# Side-chain recognition between a minibinder and Nocardia Cas6

The target was the type I-E CRISPR-associated protein Cas6/Cse3/CasE from Nocardia.

Target sequence: MMLWLTRIEPNPANTAVRVELRNAVRMHQRVMSLIPGALGDSPRRQAGLLYRIDENRSGTHILIQSTQEPDLTAIPPAYGTTAVRNLTPLLDALEPGMTVHYRLAGNAVKRLGRTSPNAGKLVALRGEQISRWWITRAPACGLHLETLDATPIGYIRGQRPNSDPNARVRHAVTRFDGIAVVTDPHELRRAVRAGVGHGKSHGCGLLSLAPAR

Starting minibinder sequence: MLELIDSMIFMFEILVDDDDDDDKEFLEKFKEVFETFKKMKDKSEMKEVIEEFQRKFPPSFIEKALKELQ

Co-folded model of the target and the binder:
Amino acid sequence: MMLWLTRIEPNPANTAVRVELRNAVRMHQRVMSLIPGALGDSPRRQAGLLYRIDENRSGTHILIQSTQEPDLTAIPPAYGTTAVRNLTPLLDALEPGMTVHYRLAGNAVKRLGRTSPNAGKLVALRGEQISRWWITRAPACGLHLETLDATPIGYIRGQRPNSDPNARVRHAVTRFDGIAVVTDPHELRRAVRAGVGHGKSHGCGLLSLAPAR
Amino acid sequence: MLELIDSMIFMFEILVDDDDDDDKEFLEKFKEVFETFKKMKDKSEMKEVIEEFQRKFPPSFIEKALKELQ
Repeated sequence: MMLWLTRIEPNPANTAVRVELRNAVRMHQRVMSLIPGALGDSPRRQAGLLYRIDENRSGTHILIQSTQEPDLTAIPPAYGTTAVRNLTPLLDALEPGMTVHYRLAGNAVKRLGRTSPNAGKLVALRGEQISRWWITRAPACGLHLETLDATPIGYIRGQRPNSDPNARVRHAVTRFDGIAVVTDPHELRRAVRAGVGHGKSHGCGLLSLAPAR
Repeated sequence: MLELIDSMIFMFEILVDDDDDDDKEFLEKFKEVFETFKKMKDKSEMKEVIEEFQRKFPPSFIEKALKELQ
């Protein structure tokens, strides 16, 4: 199975960029436009689409991962500078004992138990529970974490046109960065392709890897 | 043919803090090796650069990347 990553360095003067960076429902539509053949009941999952917005000193990067080759001609004129790479060789090269950089924008939540008045509802984790969220999940993803920097980013927000306030997207997001050792490359490839945790349609769950020093 | 190295550079650029001088130096050296291999007729010149990369990257990643270059 192929894996593609598209990096967009968006043009902040572009109106669609400014709207879409502030509305995850609109960004989701942008992301989906790269895979026009992704139709049916779960098109995001069928296309393997995940994305993340990275803010760094050089600016904003929109990172879009897919299991199908993206159609870059779907990106509007003057939206940004784009690059795409096939990540399949990187994933196929993973072996136990390798050290990797990782990054994940995670929606660190817990589901309320059956004895709660709000049983089944997802609520944002707080404080040290945020780091524990990733620490407890990383082993099942085939990673042994050596370092972990947790940077709360705030909330990913979105609203559909004419939307009921109860239909708004609001995901608490923490960026997890660090060094990890690969313990199970099969589980790691699965987690990278499928994503980690909730909020996958709206900028959470993309686990990215790079070689580590 | 060099897709592994290309994907490693791409992801390193994305994830590694571009304010760290050691990371910047490492990335520039790795890109230099990659550009040299794209022009490759003679691999003997690359021994010292490859050995430097082996000291800086996890050996298993470098071994796989070097097999792709051979």

All structures and binding effects described here were predicted by computation, and none was measured.

## The first helix

With p.Leu4Met in place, the binder was predicted to match the starting sequence, which remained the working design. Leu4, in the binder's first helix, had lain against target Pro89, Leu90 and Ala93. Methionine kept only Pro89, but binder Met8 picked up target Leu90, which may have compensated.

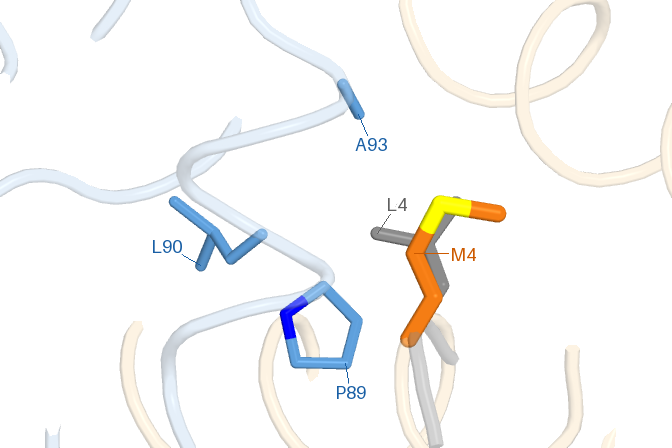
Substitution p.Leu4Met, with the old side chain gray, the new one orange and target Pro89, Leu90 and Ala93 blue. These views use one predicted model apiece and draw its polar contacts as dashes; only those that persist from model to model count as bonds in the text.

When p.Ile14Tyr/p.Asp23Gln was made, predicted binding went down. Binder Ile14 had rested on target Arg7 and Leu63, while Asp23, in the binder's second helix, had formed a salt bridge with target Arg213. The variant could not be placed reliably on the target, leaving the cause unresolved.

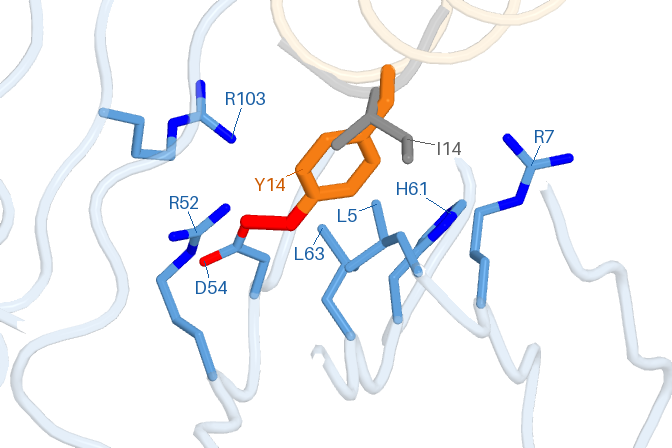
Substitution p.Ile14Tyr among target residues including Arg7, Arg52, Asp54 and Leu63.

## The binder's loop and the interface margins

Set against the working design, p.Arg55Glu/p.Pro58Asp was superior in modelled binding and was carried forward. In the binder's loop, Pro58 had simply leaned on target Ala212. Aspartate met target Met98, hydrogen-bonded to the backbone of Thr99 and made a main-chain hydrogen bond with Ala212.

In the binder's third helix, Glu55 grazed target Arg213, where arginine had made no lasting contact. Binder Lys56 gained a main-chain bond to Arg213, and binder Asp23 lost its salt bridge. Backbone pairing with the target's C-terminus plausibly explained the gain, although the two substitutions were not separated.

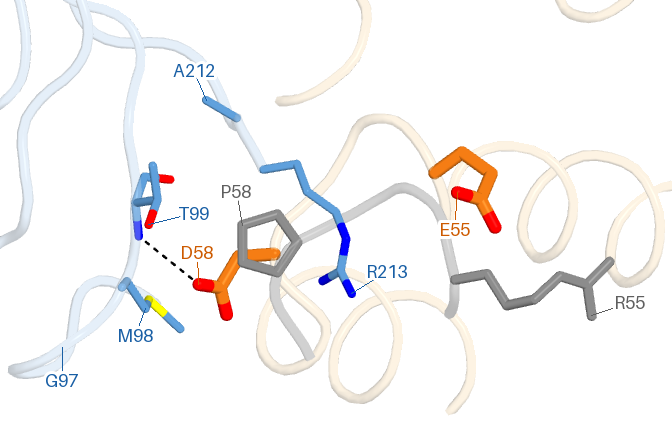
Substitutions p.Arg55Glu/p.Pro58Asp with target Met98, Thr99, Ala212 and Arg213.

The predicted outcome of p.Asp18Ser/p.Lys56Met was a loss of binding. Binder Asp18 had touched target Arg57 and hydrogen-bonded to its backbone, whereas the shorter serine found no steady partner. Binder Met56 only brushed target Arg213, and the main-chain bonds to both Arg213 and Ala212 disappeared. Either substitution could have been responsible.

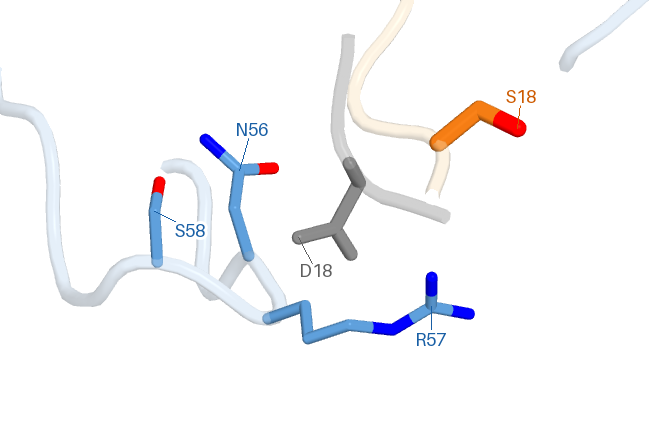
Substitution p.Asp18Ser beside target Asn56, Arg57 and Ser58.

For p.Asp6Ser/p.Ser60Tyr, the computed result relative to the working design was a loss. Binder position 6 exchanged packing and a salt bridge with target Arg85 for a hydrogen bond. In the binder's fourth helix, Tyr60 added target Glu95 to the existing Met98 contact, but binder Lys64 left Met98. The extra aromatic surface may not have repaid the lost charge pair.

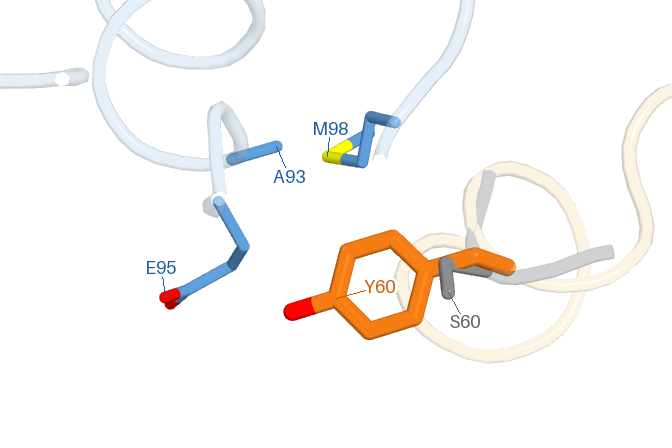
Substitution p.Ser60Tyr beside target Ala93, Glu95 and Met98.

## Hydrophobic contacts and the third helix

Carrying p.Ile14Tyr alone, the binder was predicted to fall far short of the working design. Tyrosine kept target Leu63 and hydrogen-bonded to Arg52 and Asp54, but gave up Arg7. Binder Glu3 and Leu4 also lost contacts, suggesting that the bulky ring disturbed the seating of the first helix. New hydrogen bonds can be worth little when their partners must first shed water.

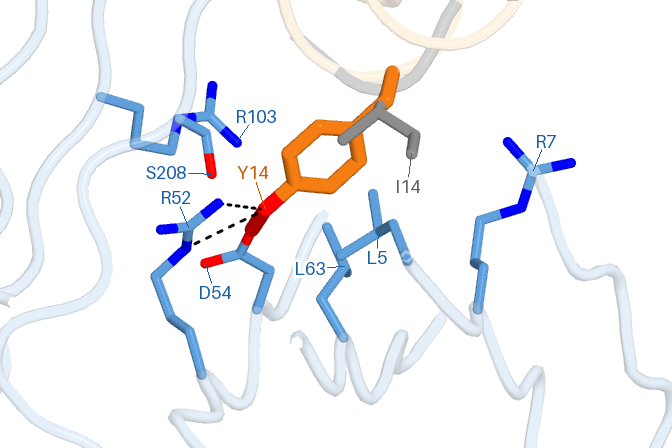
Substitution p.Ile14Tyr with target Arg7, Arg52, Asp54, Leu63 and their neighbours.

When p.Gln54Arg was introduced, predicted binding rose sharply, and this variant became the working design. At this third-helix position, glutamine and arginine alike scarcely reached target Arg213. Elsewhere, binder Phe61 moved from target Leu90 to Leu94, and binder Leu4 and Met11 lost some packing. These changes did not explain so large a gain.

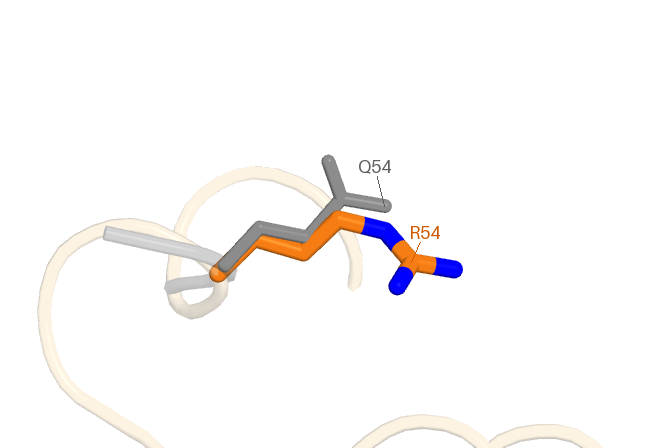
Substitution p.Gln54Arg, with no target residue near enough to draw.

Compared with the new working design, p.Phe61Leu was far inferior in modelled binding. The ring, on the binder's fourth helix, had spanned target Leu94, Met98, Val100 and Pro211. Leucine reached Ala93 but lost Leu94 and Val100, and probably underfilled this hydrophobic patch.

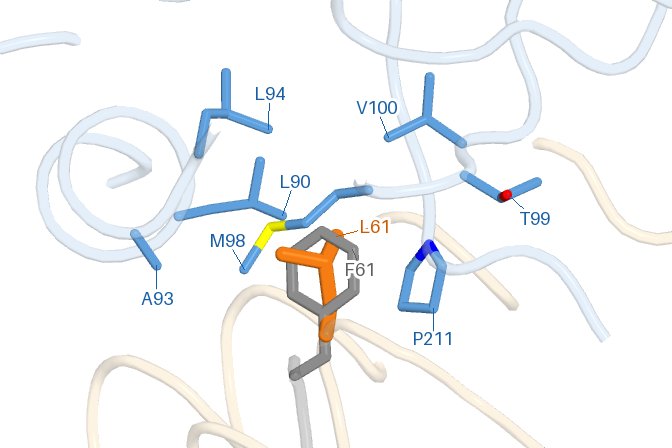
Substitution p.Phe61Leu among target Ala93, Leu94, Met98, Val100 and Pro211.

The expected outcome of p.Val16Arg/p.Glu52Lys was a large loss of binding. Binder Val16 had rested against target His101, a contact that arginine did not keep. Binder position 52 had no steady target contact with either charge, so any effect of its reversal was presumably indirect.

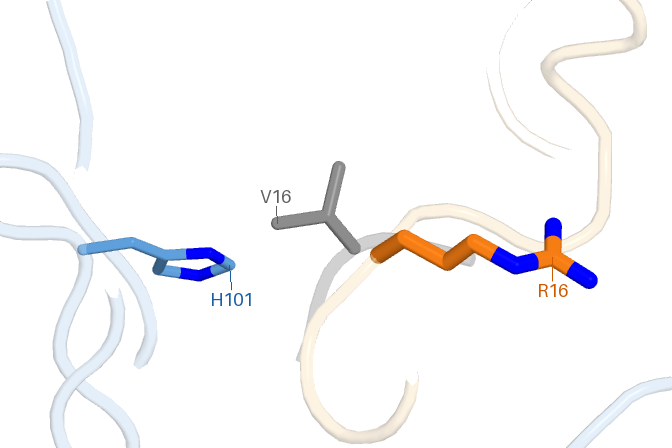
Substitution p.Val16Arg beside target His101.

For p.Glu52Lys/p.Lys56Ile, the computed comparison with the working design showed a heavy loss. Binder Lys52 again had no target partner, while binder Ile56 merely skimmed target Ala212 and Arg213, without the main-chain bond. The pair did not reveal how the cost was divided.

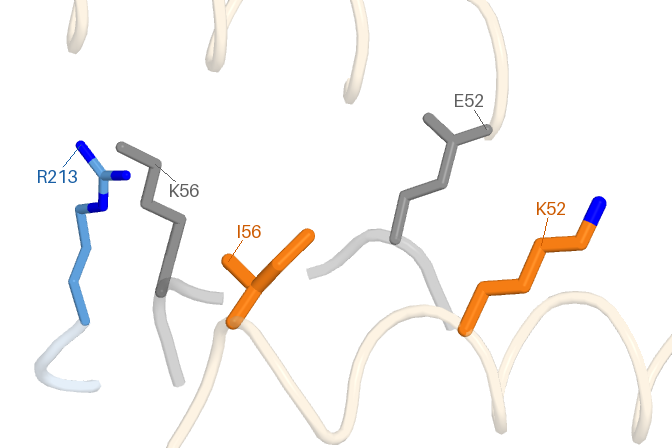
Substitutions p.Glu52Lys/p.Lys56Ile with target Arg213.

With p.Met40Ala/p.Lys56Ile in place, the binder was predicted to underperform the working design by a wide margin. Binder position 56 again lost its bond to target Arg213. Position 40, in the binder's second helix, made no stable target contact before or after, although shortening it might have affected the fold.

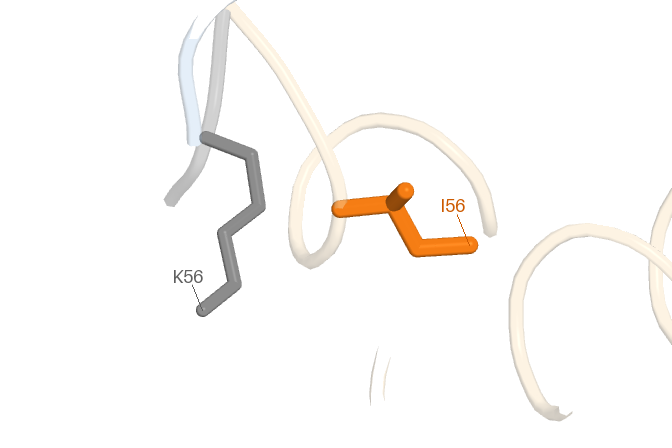
Substitution p.Lys56Ile, with the old binder overlaid on the new pose and no target residue near enough to draw.

When p.Lys56Ile was made by itself, predicted binding fell steeply, so this substitution needed no companion to do harm. Yet the main-chain bond to target Arg213 survived, and its rupture could not be the general explanation. Isoleucine removed a charge and introduced β-branching, which helices tolerate less well, but the contacts established neither as the cause.

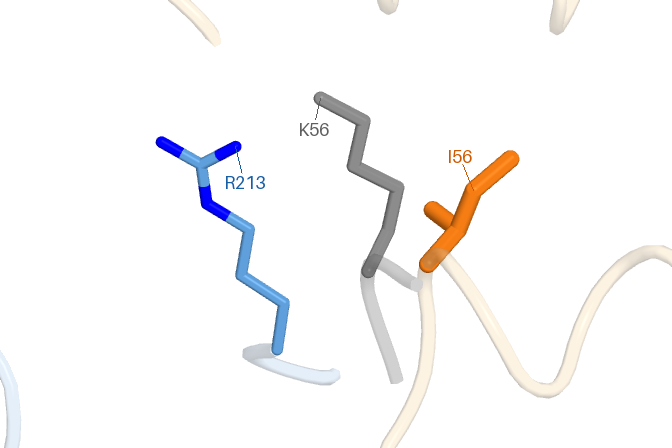
Substitution p.Lys56Ile beside target Arg213.

## Peripheral positions

Set against the working design, p.Ser7Ala/p.Val16Arg was indistinguishable in modelled binding and was not retained. Binder Ala7 sat on target Leu87 as serine had, while binder Arg16 again lacked the contact with target His101. This cast suspicion on p.Glu52Lys in the earlier pairing with p.Val16Arg, unless alanine had offset a penalty here.

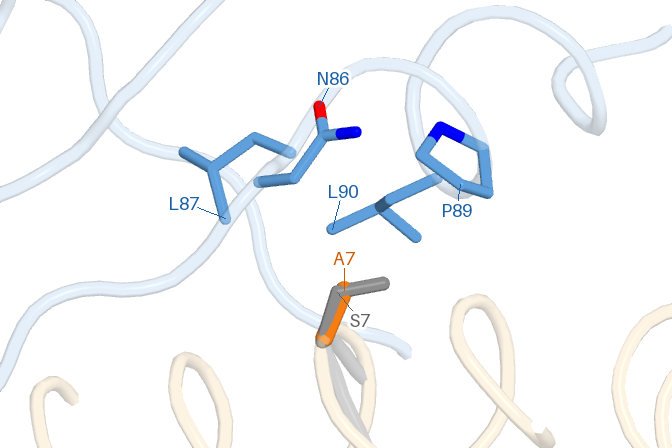
Substitution p.Ser7Ala among target Asn86, Leu87, Pro89 and Leu90.

The predicted outcome of p.Glu3Asp/p.Glu55Arg was a large drop in binding. Shortening binder Glu3 removed its hydrogen bond to target Asn86. Restoring binder Arg55 ended the light contact with target Arg213, and the main-chain bond from binder Lys56 also vanished. Repulsion between the arginines was plausible, though neither substitution was isolated.

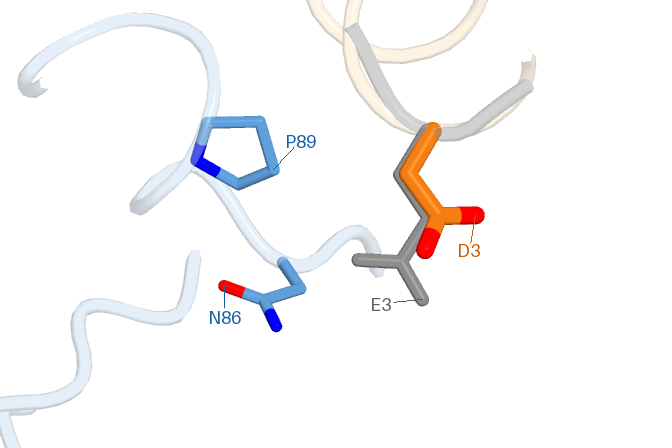
Substitution p.Glu3Asp beside target Asn86 and Pro89.

For p.Thr36Lys, the computed result against the working design was a major loss. Neither residue at this second-helix position engaged the target steadily. Binder Glu3, Val16 and Lys56 lost interactions with target Asn86, His101 and Arg213, respectively, but no direct contact explained why.

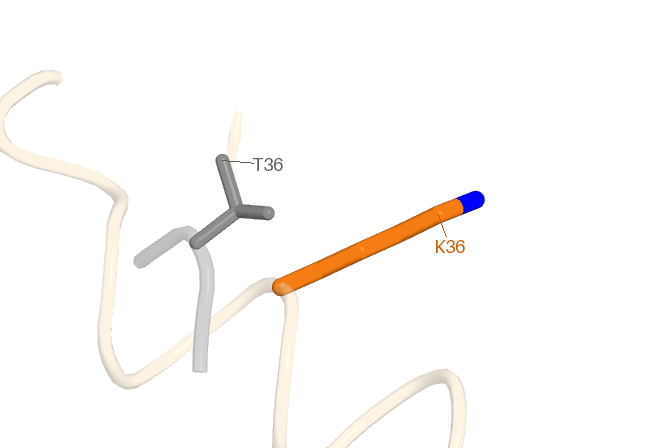
Substitution p.Thr36Lys, with the old binder superimposed on the new pose and no target residue within drawing range.

## Around the target's C-terminal strand

With p.Met8Trp/p.Phe61Leu in place, the binder was predicted to trail far behind the working design. Binder Trp8 touched target Pro211, as methionine had, and found no new partner. Binder Leu61 also kept only Pro211, losing target Leu94, Met98 and Val100. A larger ring nearby apparently could not stand in for the phenylalanine.

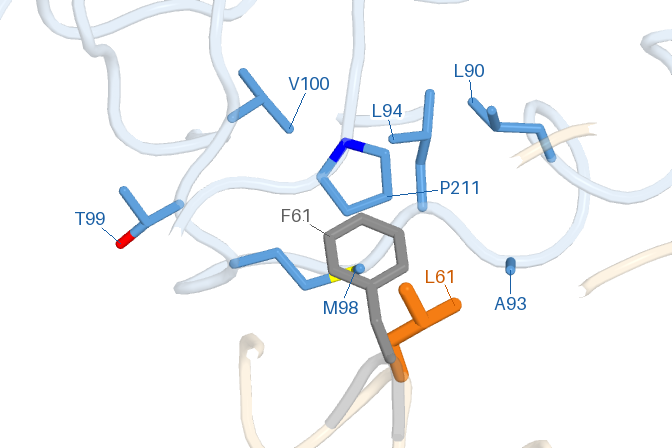
Substitution p.Phe61Leu with target Leu94, Met98, Val100 and Pro211.

When p.Asp58Ser was made, expected binding dropped sharply. Binder Asp58 had hydrogen-bonded to the backbones of target Thr99 and Ala212, whereas serine only grazed Ala212. Binder Lys56 and Phe57 also lost their interactions with target Arg213 and Pro211. The carboxylate, a good acceptor for backbone amides, probably held this whole segment in register.

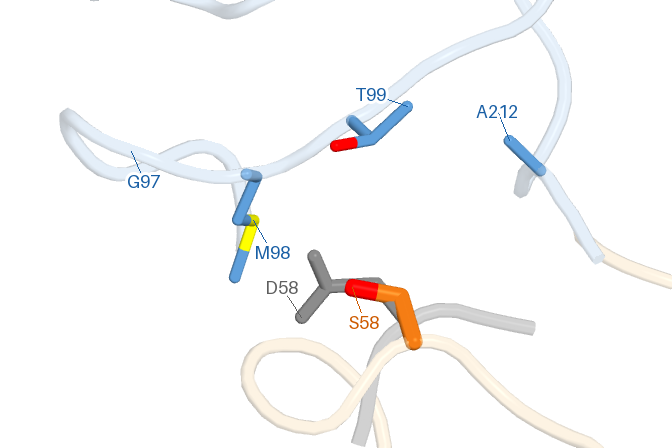
Substitution p.Asp58Ser beside target Gly97, Met98, Thr99 and Ala212.

Judged against the working design, p.Phe12Arg was far weaker in predicted binding. Binder Phe12 had only lightly touched target His101, Ala210 and Pro211. Arginine hydrogen-bonded to the Pro211 backbone, but binder Asp6 lost its salt bridge to target Arg85, and binder Val16 left His101. A charge at this largely nonpolar site may have unsettled the first helix.

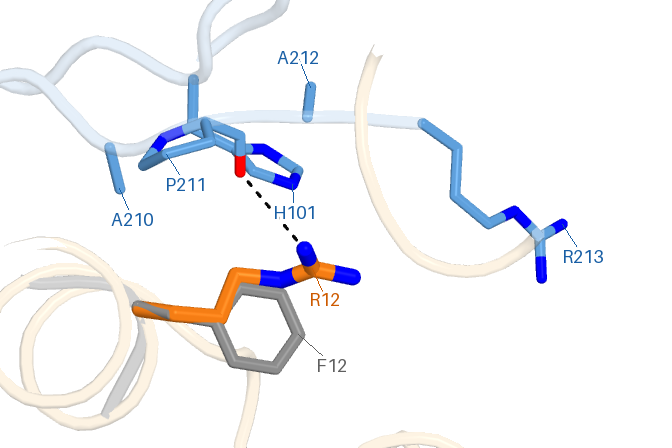
Substitution p.Phe12Arg beside target His101 and Ala210 through Arg213.

## The interface as a whole

The best design carried p.Gln54Arg/p.Arg55Glu/p.Pro58Asp and was predicted to bind far better than the starting minibinder, with a confidently modelled interface.

Final sequence: MLELIDSMIFMFEILVDDDDDDDKEFLEKFKEVFETFKKMKDKSEMKEVIEEFREKFDPSFIEKALKELQ

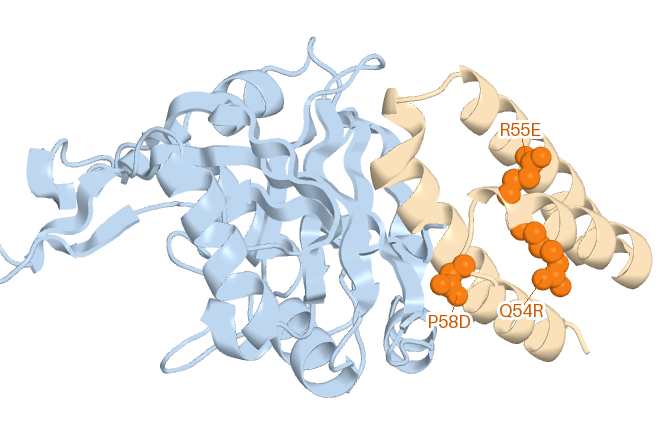
The final complex, with the target pale blue, the binder pale orange and side chains that differ from the start as orange spheres.

The predictions favored a hydrophobic first helix laid across the target's strands. Binder Phe10, Met11, Ile14 and Leu15 covered a surface that included target Leu5, Arg7, Leu63, Leu87, His101 and Ala210. Of these binder positions only 14 was varied, and it preferred isoleucine to tyrosine. Acidic residues bordered this face, with binder Asp6 and Glu13 pairing with target Arg85 and Arg7.

Near the target's C-terminus, the models favored the binder's aromatic Phe61 over leucine, and its Asp58 over serine for bonding to the target backbone. In the binder's third helix they favored Arg54, for reasons the contacts left open, along with Lys56 and, less certainly, Glu55 and Glu52.

The predictions tolerated methionine at binder position 4, and alanine at 7 combined with arginine at 16. They argued against shrinking position 61, putting isoleucine at 56, or introducing positive charge at 12 or 36, and against accepting new hydrogen bonds at the expense of established packing.